Designing a minibinder against Campylobacter RNA pyrophosphohydrolase

The target is RNA pyrophosphohydrolase from Campylobacter jejuni subsp. doylei.

Target sequence: MENEKNYRPNVAAIVLSSSYPFECKIFIAKRSDMDNIWQFPQGGIDKGESAKNALFRELKEEIGTDEVEIIAEYPEWLSYDFPGKIVKKMYPYDGQIQKYFLVRLKHGATININTKHPEFDDYQFVSVKQIFEMINHFKKNIYVKVIKYFEEKGYI

Starting binder: MTEETRRELRRLAREFDAAGPDEEKAEVLRRIAKTLQYTDEETEVLVRHFREGPGELVEKAVALLRSSNPRELLAAAVEIHRLVKLQAKREAQ

Predicted structure:
């Protein structure tokens, strides 16, 4: 019996404001489909699409702009399992395997979360400490791992 | 980063390269750090890294501040930021 899970390939972005590195503020957005859930932008990688191409496409689709510069990448792909109710919604996937990018908004980039198919209904740029206070959902362990990596490397 | 800040950083990077003794380079480095809005404490961390650590990383990052390419200038600023944060963390132990 095969027990391996089916993970959806995905990209996620830690988006720094255009004032980085003089200020270190991170974009976080409230999901429109879940009450009081704040997360980083993320999205599935299409078949035949590179992780970088997916990053720019998903940022444009979710936050209205792909005008970013890649600062760093988390060195590994990270997986998580969907909670039970979400698993049914995401059939045939049991979870996601994600590539994390640290990016900076270019000067003059404009965020617009009122996109064609809105994922978010609010957003903020907040400090790293505030991120840990705002994240209280099943992705918290991955977010902590990725943020601590970038802190340890001196990026944030 | 304003154009005036970029112009000042390029000027200071050239002064850093032209300075002879490490003491003169350190003084220019303090001015670079001030222009990058570091505190006095962070500035001295960077100067100590230059003098006592692998100072060539500081020199390489400063040299990139001369670039007219905004991507290279950003990369230089990020590298200086990383050097300051990592050294300050080590010294706080």
């Amino acid at each position: 019996m095969e027990n391996e899970k089916n993970y959806r390939p995905n990209v996620a972005a830690i988006v720094l404001s255009s004032s980085y590195p003089f200020e270190c503020k991170i974009f976080i957005a409230k999901r429109s489909d879940m009450d009081n859930i704040w997360q980083f932008p993320q999205g599935g990688i299409d078949k035949g699409e590179s992780a970088k191409n997916a990053l720019f496409r998903e940022l444009k689709e979710e936050i209205g702009t792909d005008e970013v510069e890649i600062i760093a990448e988390y060195p590994e792909w990270l997986s998580y399992d969907f909670p039970g109710k979400i698993v049914k919604k995401m059939y045939p996937y049991d979870g996601q395997i994600q590539k994390y990018f640290l990016v900076r908004l270019k000067h003059g980039a404009t965020i617009n979360i009122n996109t064609k198919h809105p994922e978010f209904d609010d957003y903020q740029f907040v400090s790293v400490k505030q991120i840990f206070e705002m994240i209280n959902h099943f992705k918290k362990n991955i977010y902590v791992k990725v943020i601590k990596y970038f802190e340890e490397k001196g990026y944030i | 980063m304003t154009e005036e800040t970029r112009r000042e950083l390029r000027r200071l990077a050239r002064e850093f390269d032209a300075a002879g003794p490490d003491e003169e380079k350190a003084e220019v480095l303090r001015r670079i750090a001030k222009t990058l809005q570091y505190t006095d404490e962070e500035t001295e961390v960077l100067v100590r890294h230059f003098r006592e650590g692998p100072g060539e990383l500081v020199e390489k990052a400063v040299a990139l501040l001369r670039s007219s390419n905004p991507r290279e200038l950003l990369a230089a600023a990020v590298e200086i930021h990383r050097l300051v944060k990592l050294q300050a963390k080590r010294e706080a132990q």

All structures and binding outcomes here are computed predictions, not measurements.

Candidate 1. In this binder, L to I at position 36 with E to R at position 56 is predicted to boost binding. In helix 2, I36 rests against target F22 as the leucine did, while loop position 56 makes no lasting contact before or after. Elsewhere, binder R71 gains a salt bridge to target E69 and binder L74 reaches target I71, though binder H81 loses a hydrogen bond. The benefit may therefore be indirect. Both substitutions carry forward.

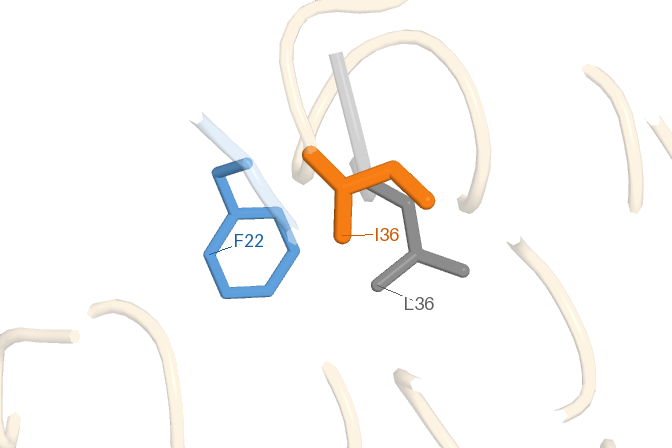
L to I at position 36 beside target F22, with the old side chain gray, the new one orange and the target blue. Each close-up shows one of several predicted models, with close polar atoms joined by dashes; the text follows the consensus of the predictions, so the two can differ.

Candidate 2. Were the binder to take on Y to M at position 38 and S to P at position 68, the expected result would be weaker binding. Neither loop position engages the target in either form. Yet the newly gained contacts of binder R71 and L74 vanish, and binder M1 leaves target F22, suggesting that loops influence how the binder sits.

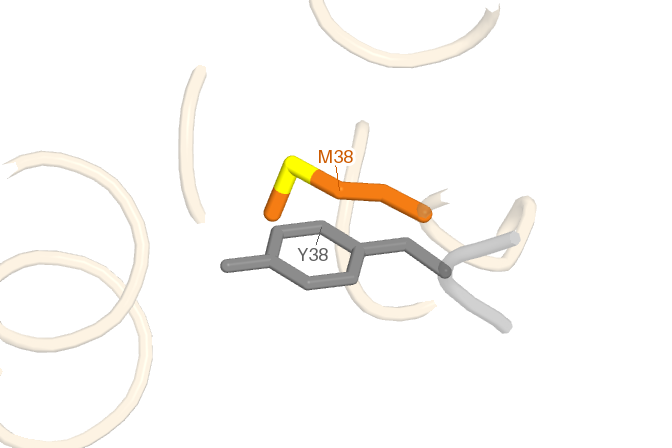
Y to M at position 38, with no target residue close enough to draw.

Candidate 3. Following I to L at position 36, A to V at 77 and K to E at 85, the binder is predicted to bind far less tightly, and it has no reliable pose. In helix 5, A77 had touched target P21, and K85 had lain against target G154 and I156. Glutamate may be repelled by the target's nearby acidic side chains and C-terminus, though valine could also crowd the proline.

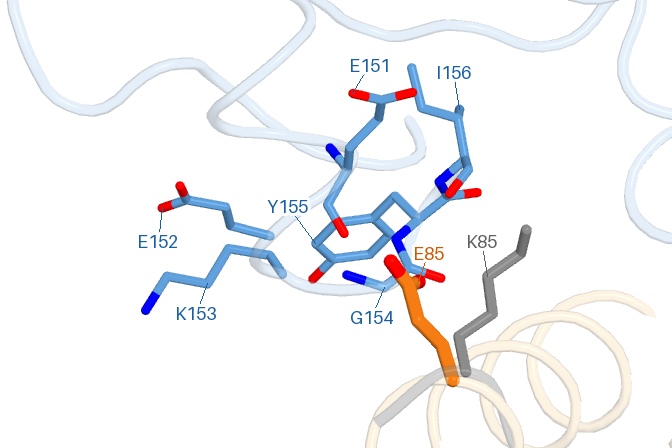
K to E at position 85, overlaid on the earlier pose near target E152, G154 and I156.

Candidate 4. With K to L at position 85 and K to H at position 89, modelled binding is much looser, and the binder's placement is uncertain. Binder K89 had hydrogen-bonded to the backbone of target E152. Removing both lysines plausibly costs reach and positive charge beside an acidic stretch of the target.

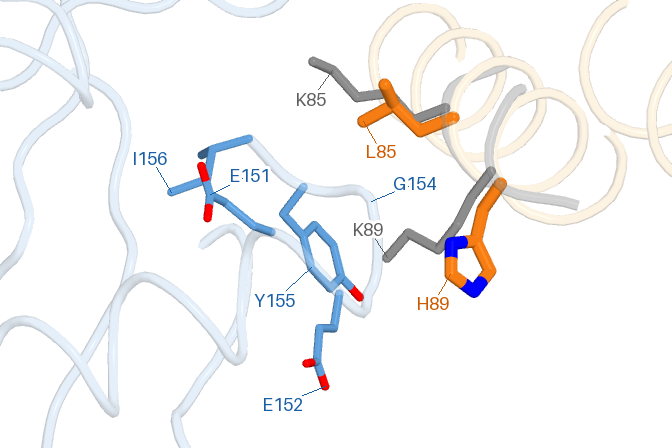
K to L at position 85 and K to H at 89, overlaid on the earlier pose near target E152, G154 and I156.

Candidate 5. The change is L to M at position 74, V to M at 78 and R to I at 82, and the predicted verdict is strongly destabilizing for binding. No dependable pose emerges. Binder L74 and V78 had shared target I71, with V78 also meeting target Y20 and Y155. Flexible methionines may fit this hydrophobic patch poorly, and isoleucine's side chain cannot replace arginine's hydrogen bond to the backbone of target K153.

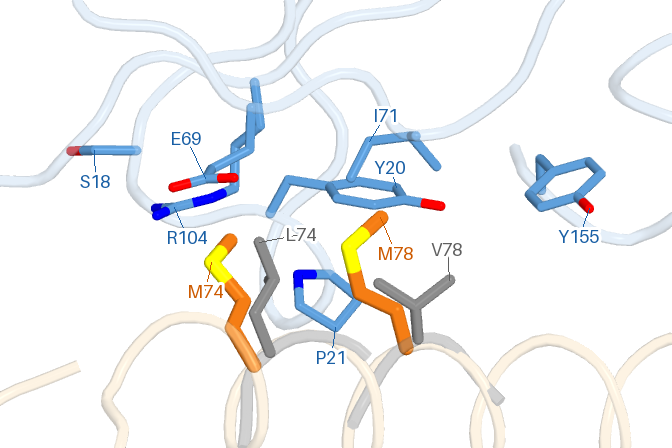
L to M at position 74 and V to M at 78, overlaid on the earlier pose near target Y20, I71 and Y155.

Candidate 6. In this binder, M to D at position 1, R to H at 82 and K to H at 89 sharply reduce predicted binding, leaving the pose unresolved. Aspartate is a poor substitute for methionine against target F22, and the histidines may be too short to reach the backbone of target K153 and E152.

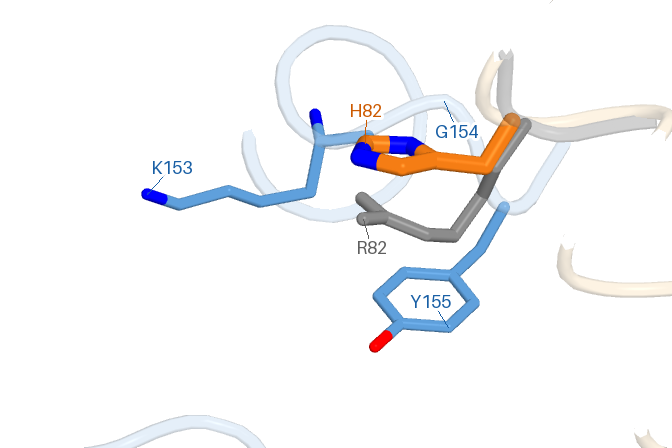
R to H at position 82, overlaid on the earlier pose near target K153, G154 and Y155.

Candidate 7. Were the binder to adopt H to F at position 49, H to R at 81 and K to A at 89, a large loss of binding would be expected. The complex cannot be modelled with confidence. Binder H49 had no stable contact, so likelier causes are losing the H81 ring against target P21 or the hydrogen bond from binder K89.

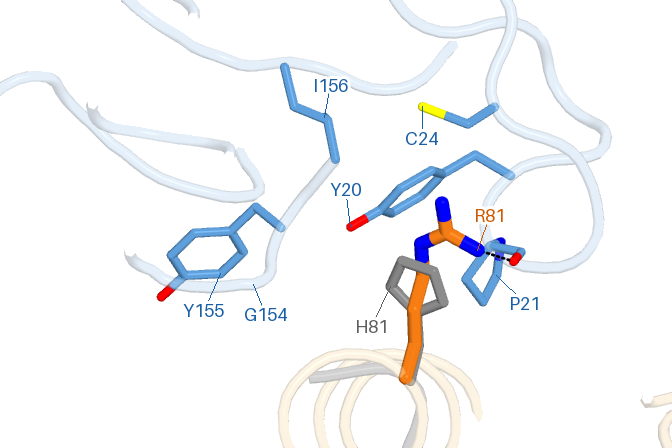
H to R at position 81 near target Y20, P21 and Y155.

Candidate 8. Following K to Q at position 85 and K to G at position 89, the binder is expected to bind less tightly, with no trustworthy pose. As in candidate 4, both positive charges go, and glycine may also fray the end of helix 5.

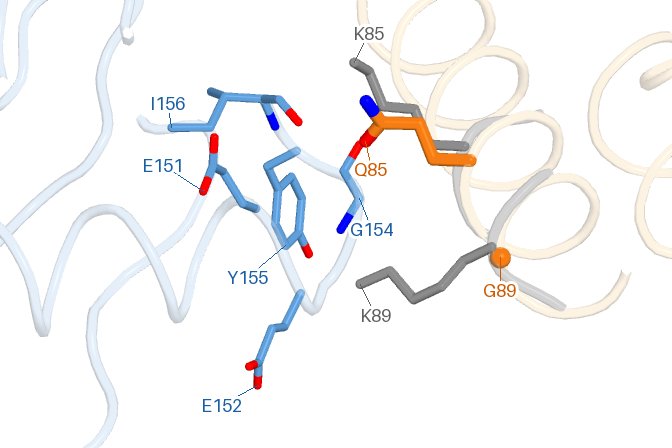
K to Q at position 85 and K to G at 89, overlaid on the earlier pose near target E152, G154 and I156.

Candidate 9. With P to E at position 21, H to Y at 81 and K to A at 89, the binder is predicted to hold the target more loosely. Its loop position 21 stays out of contact. Binder Y81 meets target P21 and adds target Y155, but A89 loses the hydrogen bond to target E152, and binder K85 leaves target I156. The extra aromatic contact apparently does not compensate.

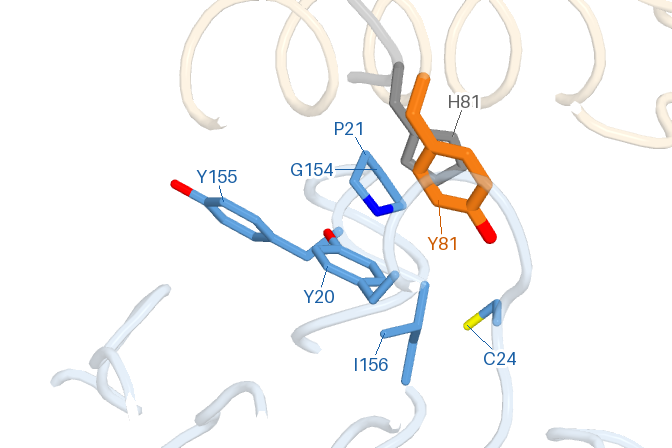
H to Y at position 81 near target P21 and Y155.

Candidate 10. The change is I to D at position 36, L to Y at 74 and K to R at 89, and the computed verdict is strongly destabilizing for binding. Without a credible pose, the causes are conjecture: aspartate brings charge to target F22, and tyrosine may be too bulky for leucine's place among target E69, I71 and R104.

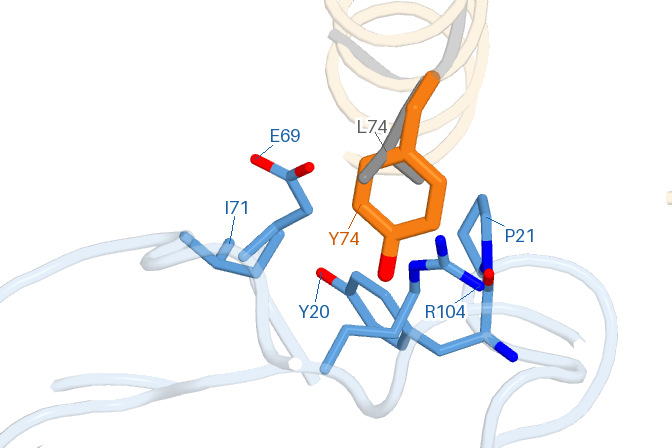
L to Y at position 74, overlaid on the earlier pose near target E69, I71 and R104.

Candidate 11. In this binder, R to P at position 71 with L to K at position 74 greatly reduces modelled binding and leaves the placement in doubt. Proline cannot keep the salt bridge to target E69, while lysine would put a positive charge beside target I71 and R104.

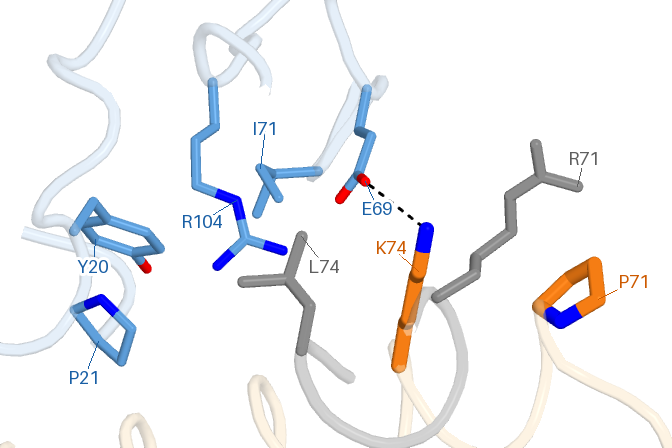
R to P at position 71 and L to K at 74 near target E69, I71 and R104.

Candidate 12. Were the binder to take on E to L at position 41, S to P at 68 and R to P at 71, the predicted result would be a large improvement in binding. Unlike the serine, P68 lies against target H107 and makes a backbone hydrogen bond to target R104. Binder M1 gains contacts with target S19 and E23. Binder P71 gives up the salt bridge and only grazes target E69, and position 41 remains out of contact. Each proline appeared earlier in a losing candidate, so context matters; together they may stiffen the turn into helix 5. All three substitutions carry forward.

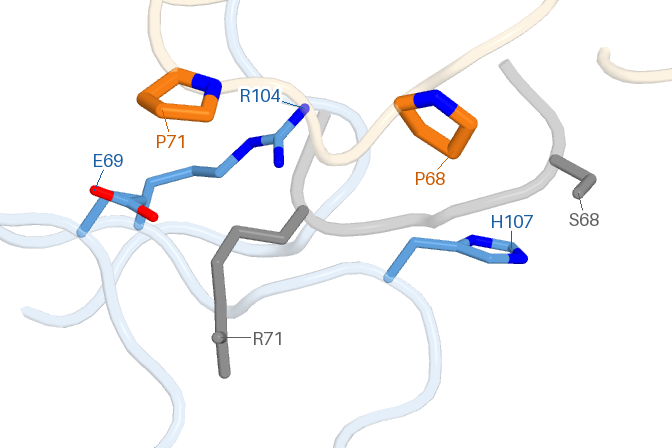
S to P at position 68 and R to P at 71 near target E69, R104 and H107, with the old binder overlaid on the new pose.

Candidate 13. Following L to A at position 65, N to V at 69 and L to D at 74, the binder is predicted to bind far less tightly than the best design so far. Binder A65 still touches target F22, but V69 loses asparagine's hydrogen bond to the backbone of target H107. Binder D74 loses all of leucine's contacts, probably because a short acid suits neither target I71 nor target E69.

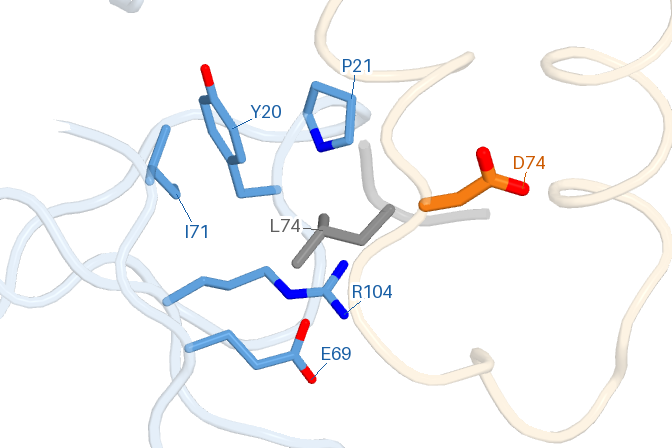
L to D at position 74 near target E69, I71 and R104.

Candidate 14. With R to K at position 6, A to L at 77 and L to F at 86, expected binding is much looser, and no convincing pose forms. Binder R6 had hydrogen-bonded to target S19. Lysine may miss that bond, while the larger side chains may crowd target P21 (from position 77) and target K153 and G154 (from 86).

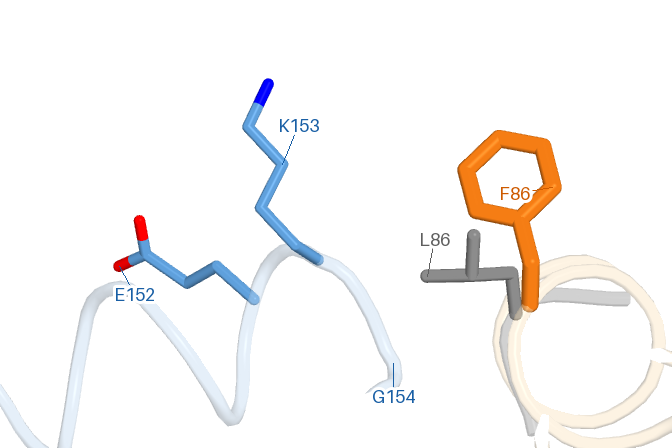
L to F at position 86, overlaid on the earlier pose near target E152, K153 and G154.

Candidate 15. The change is P to D at position 68, L to W at 74 and L to Q at 86, and the predicted verdict is strongly destabilizing for binding. Binder D68 merely brushes target H107 and loses the hydrogen bond to target R104. Binder W74 trades target E69 and I71 for Y20 and P21, suggesting it outgrows leucine's site. Binder Q86 keeps target K153 but loses G154.

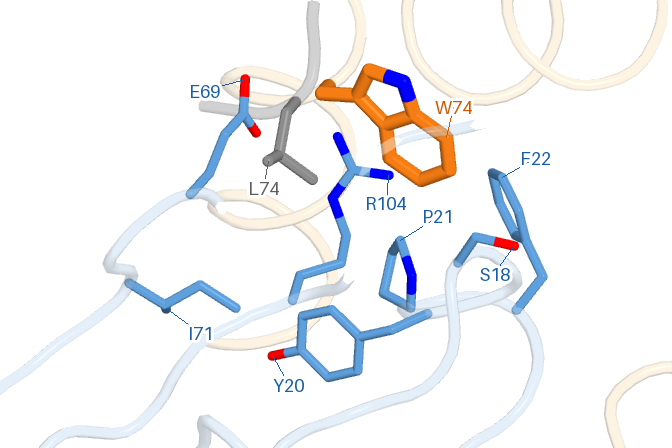
L to W at position 74 near target Y20, P21, I71 and R104.

Candidate 16. In this binder, E to G at position 23 with D to E at position 40 leaves predicted binding about the same. Neither helical position engages the target before or after, which probably explains the tolerance. The substitutions are not kept.

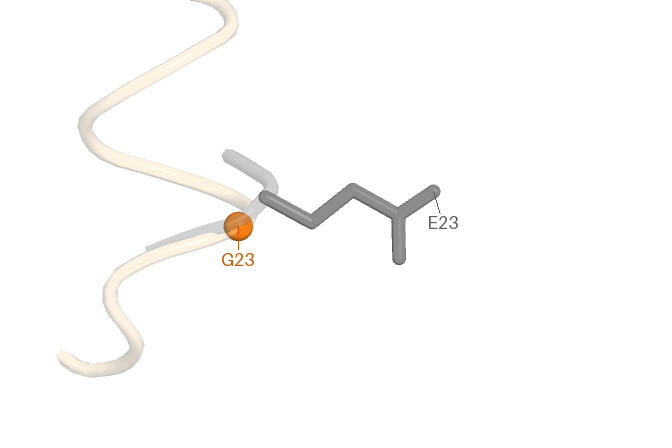
E to G at binder position 23, with no target residue close enough to draw.

Candidate 17. Were the binder to adopt I to L at position 36 and P to R at position 71, a large loss of binding would be expected. Binder L36 still meets target F22, and R71 touches target E69 without restoring the salt bridge. Binder M1 loses target S19 and E23, which suggests a shift in seating, though neither reversal is tested alone.

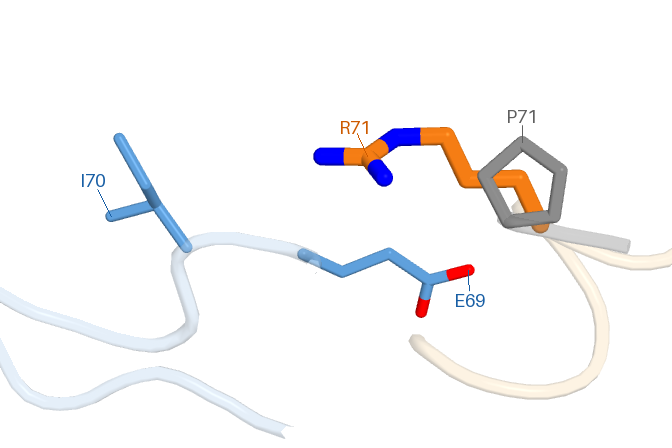
P to R at position 71 near target E69 and I70.

Candidate 18. Following L to E at position 74 and K to Y at position 85, the binder is predicted to bind far less tightly and cannot be reliably placed. Binder K85 had only skimmed target G154, so the likelier cause is swapping a well-seated leucine for an acid beside target E69.

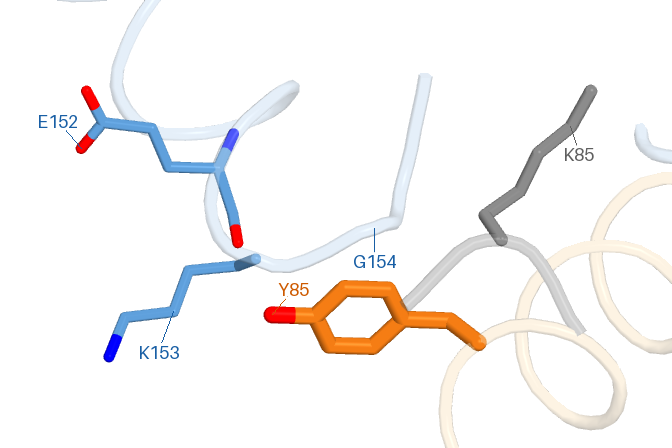
K to Y at position 85, overlaid on the earlier pose near target E152, K153 and G154.

The best design overall is candidate 12, predicted to bind far better than the start. It carries L to I at position 36, E to L at 41, E to R at 56, S to P at 68 and R to P at 71.

Final binder: MTEETRRELRRLAREFDAAGPDEEKAEVLRRIAKTIQYTDLETEVLVRHFREGPGRLVEKAVALLRSPNPPELLAAAVEIHRLVKLQAKREAQ

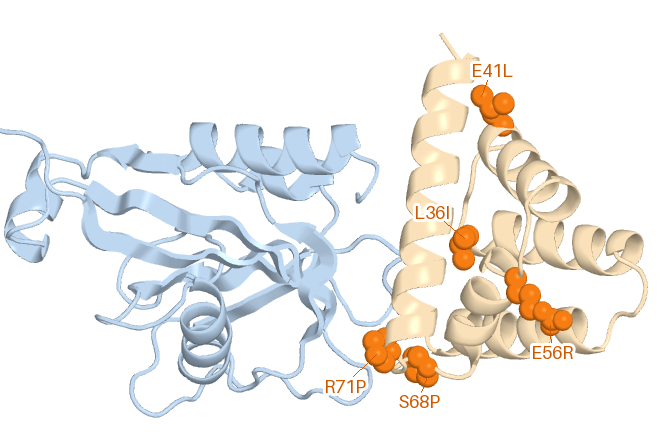
The final complex, with the target pale blue, the binder pale orange and side chains that differ from the start as orange spheres.

Because substitutions always come in groups, the preferences of individual positions are inferred. The predictions favor an interface carried by binder helix 5: leucine at 74 and valine at 78 against target I71, small alanine at 77 against target P21, and histidine at 81, arginine at 82 and leucine at 86 along target K153 to Y155, where the first two donate or share hydrogen bonds with the backbone. They also favor hydrophobic binder residues M1, I36, L64 and L65 around target F22, binder R6 at target S19, and binder P68 and N69 against target H107, followed by P71. They disfavor designs with charged or bulky residues at 74, larger ones at 77, shorter ones at 82, acids facing target F22, or replacements for the lysines at 85 and 89, even though those lysines make little contact in the final pose.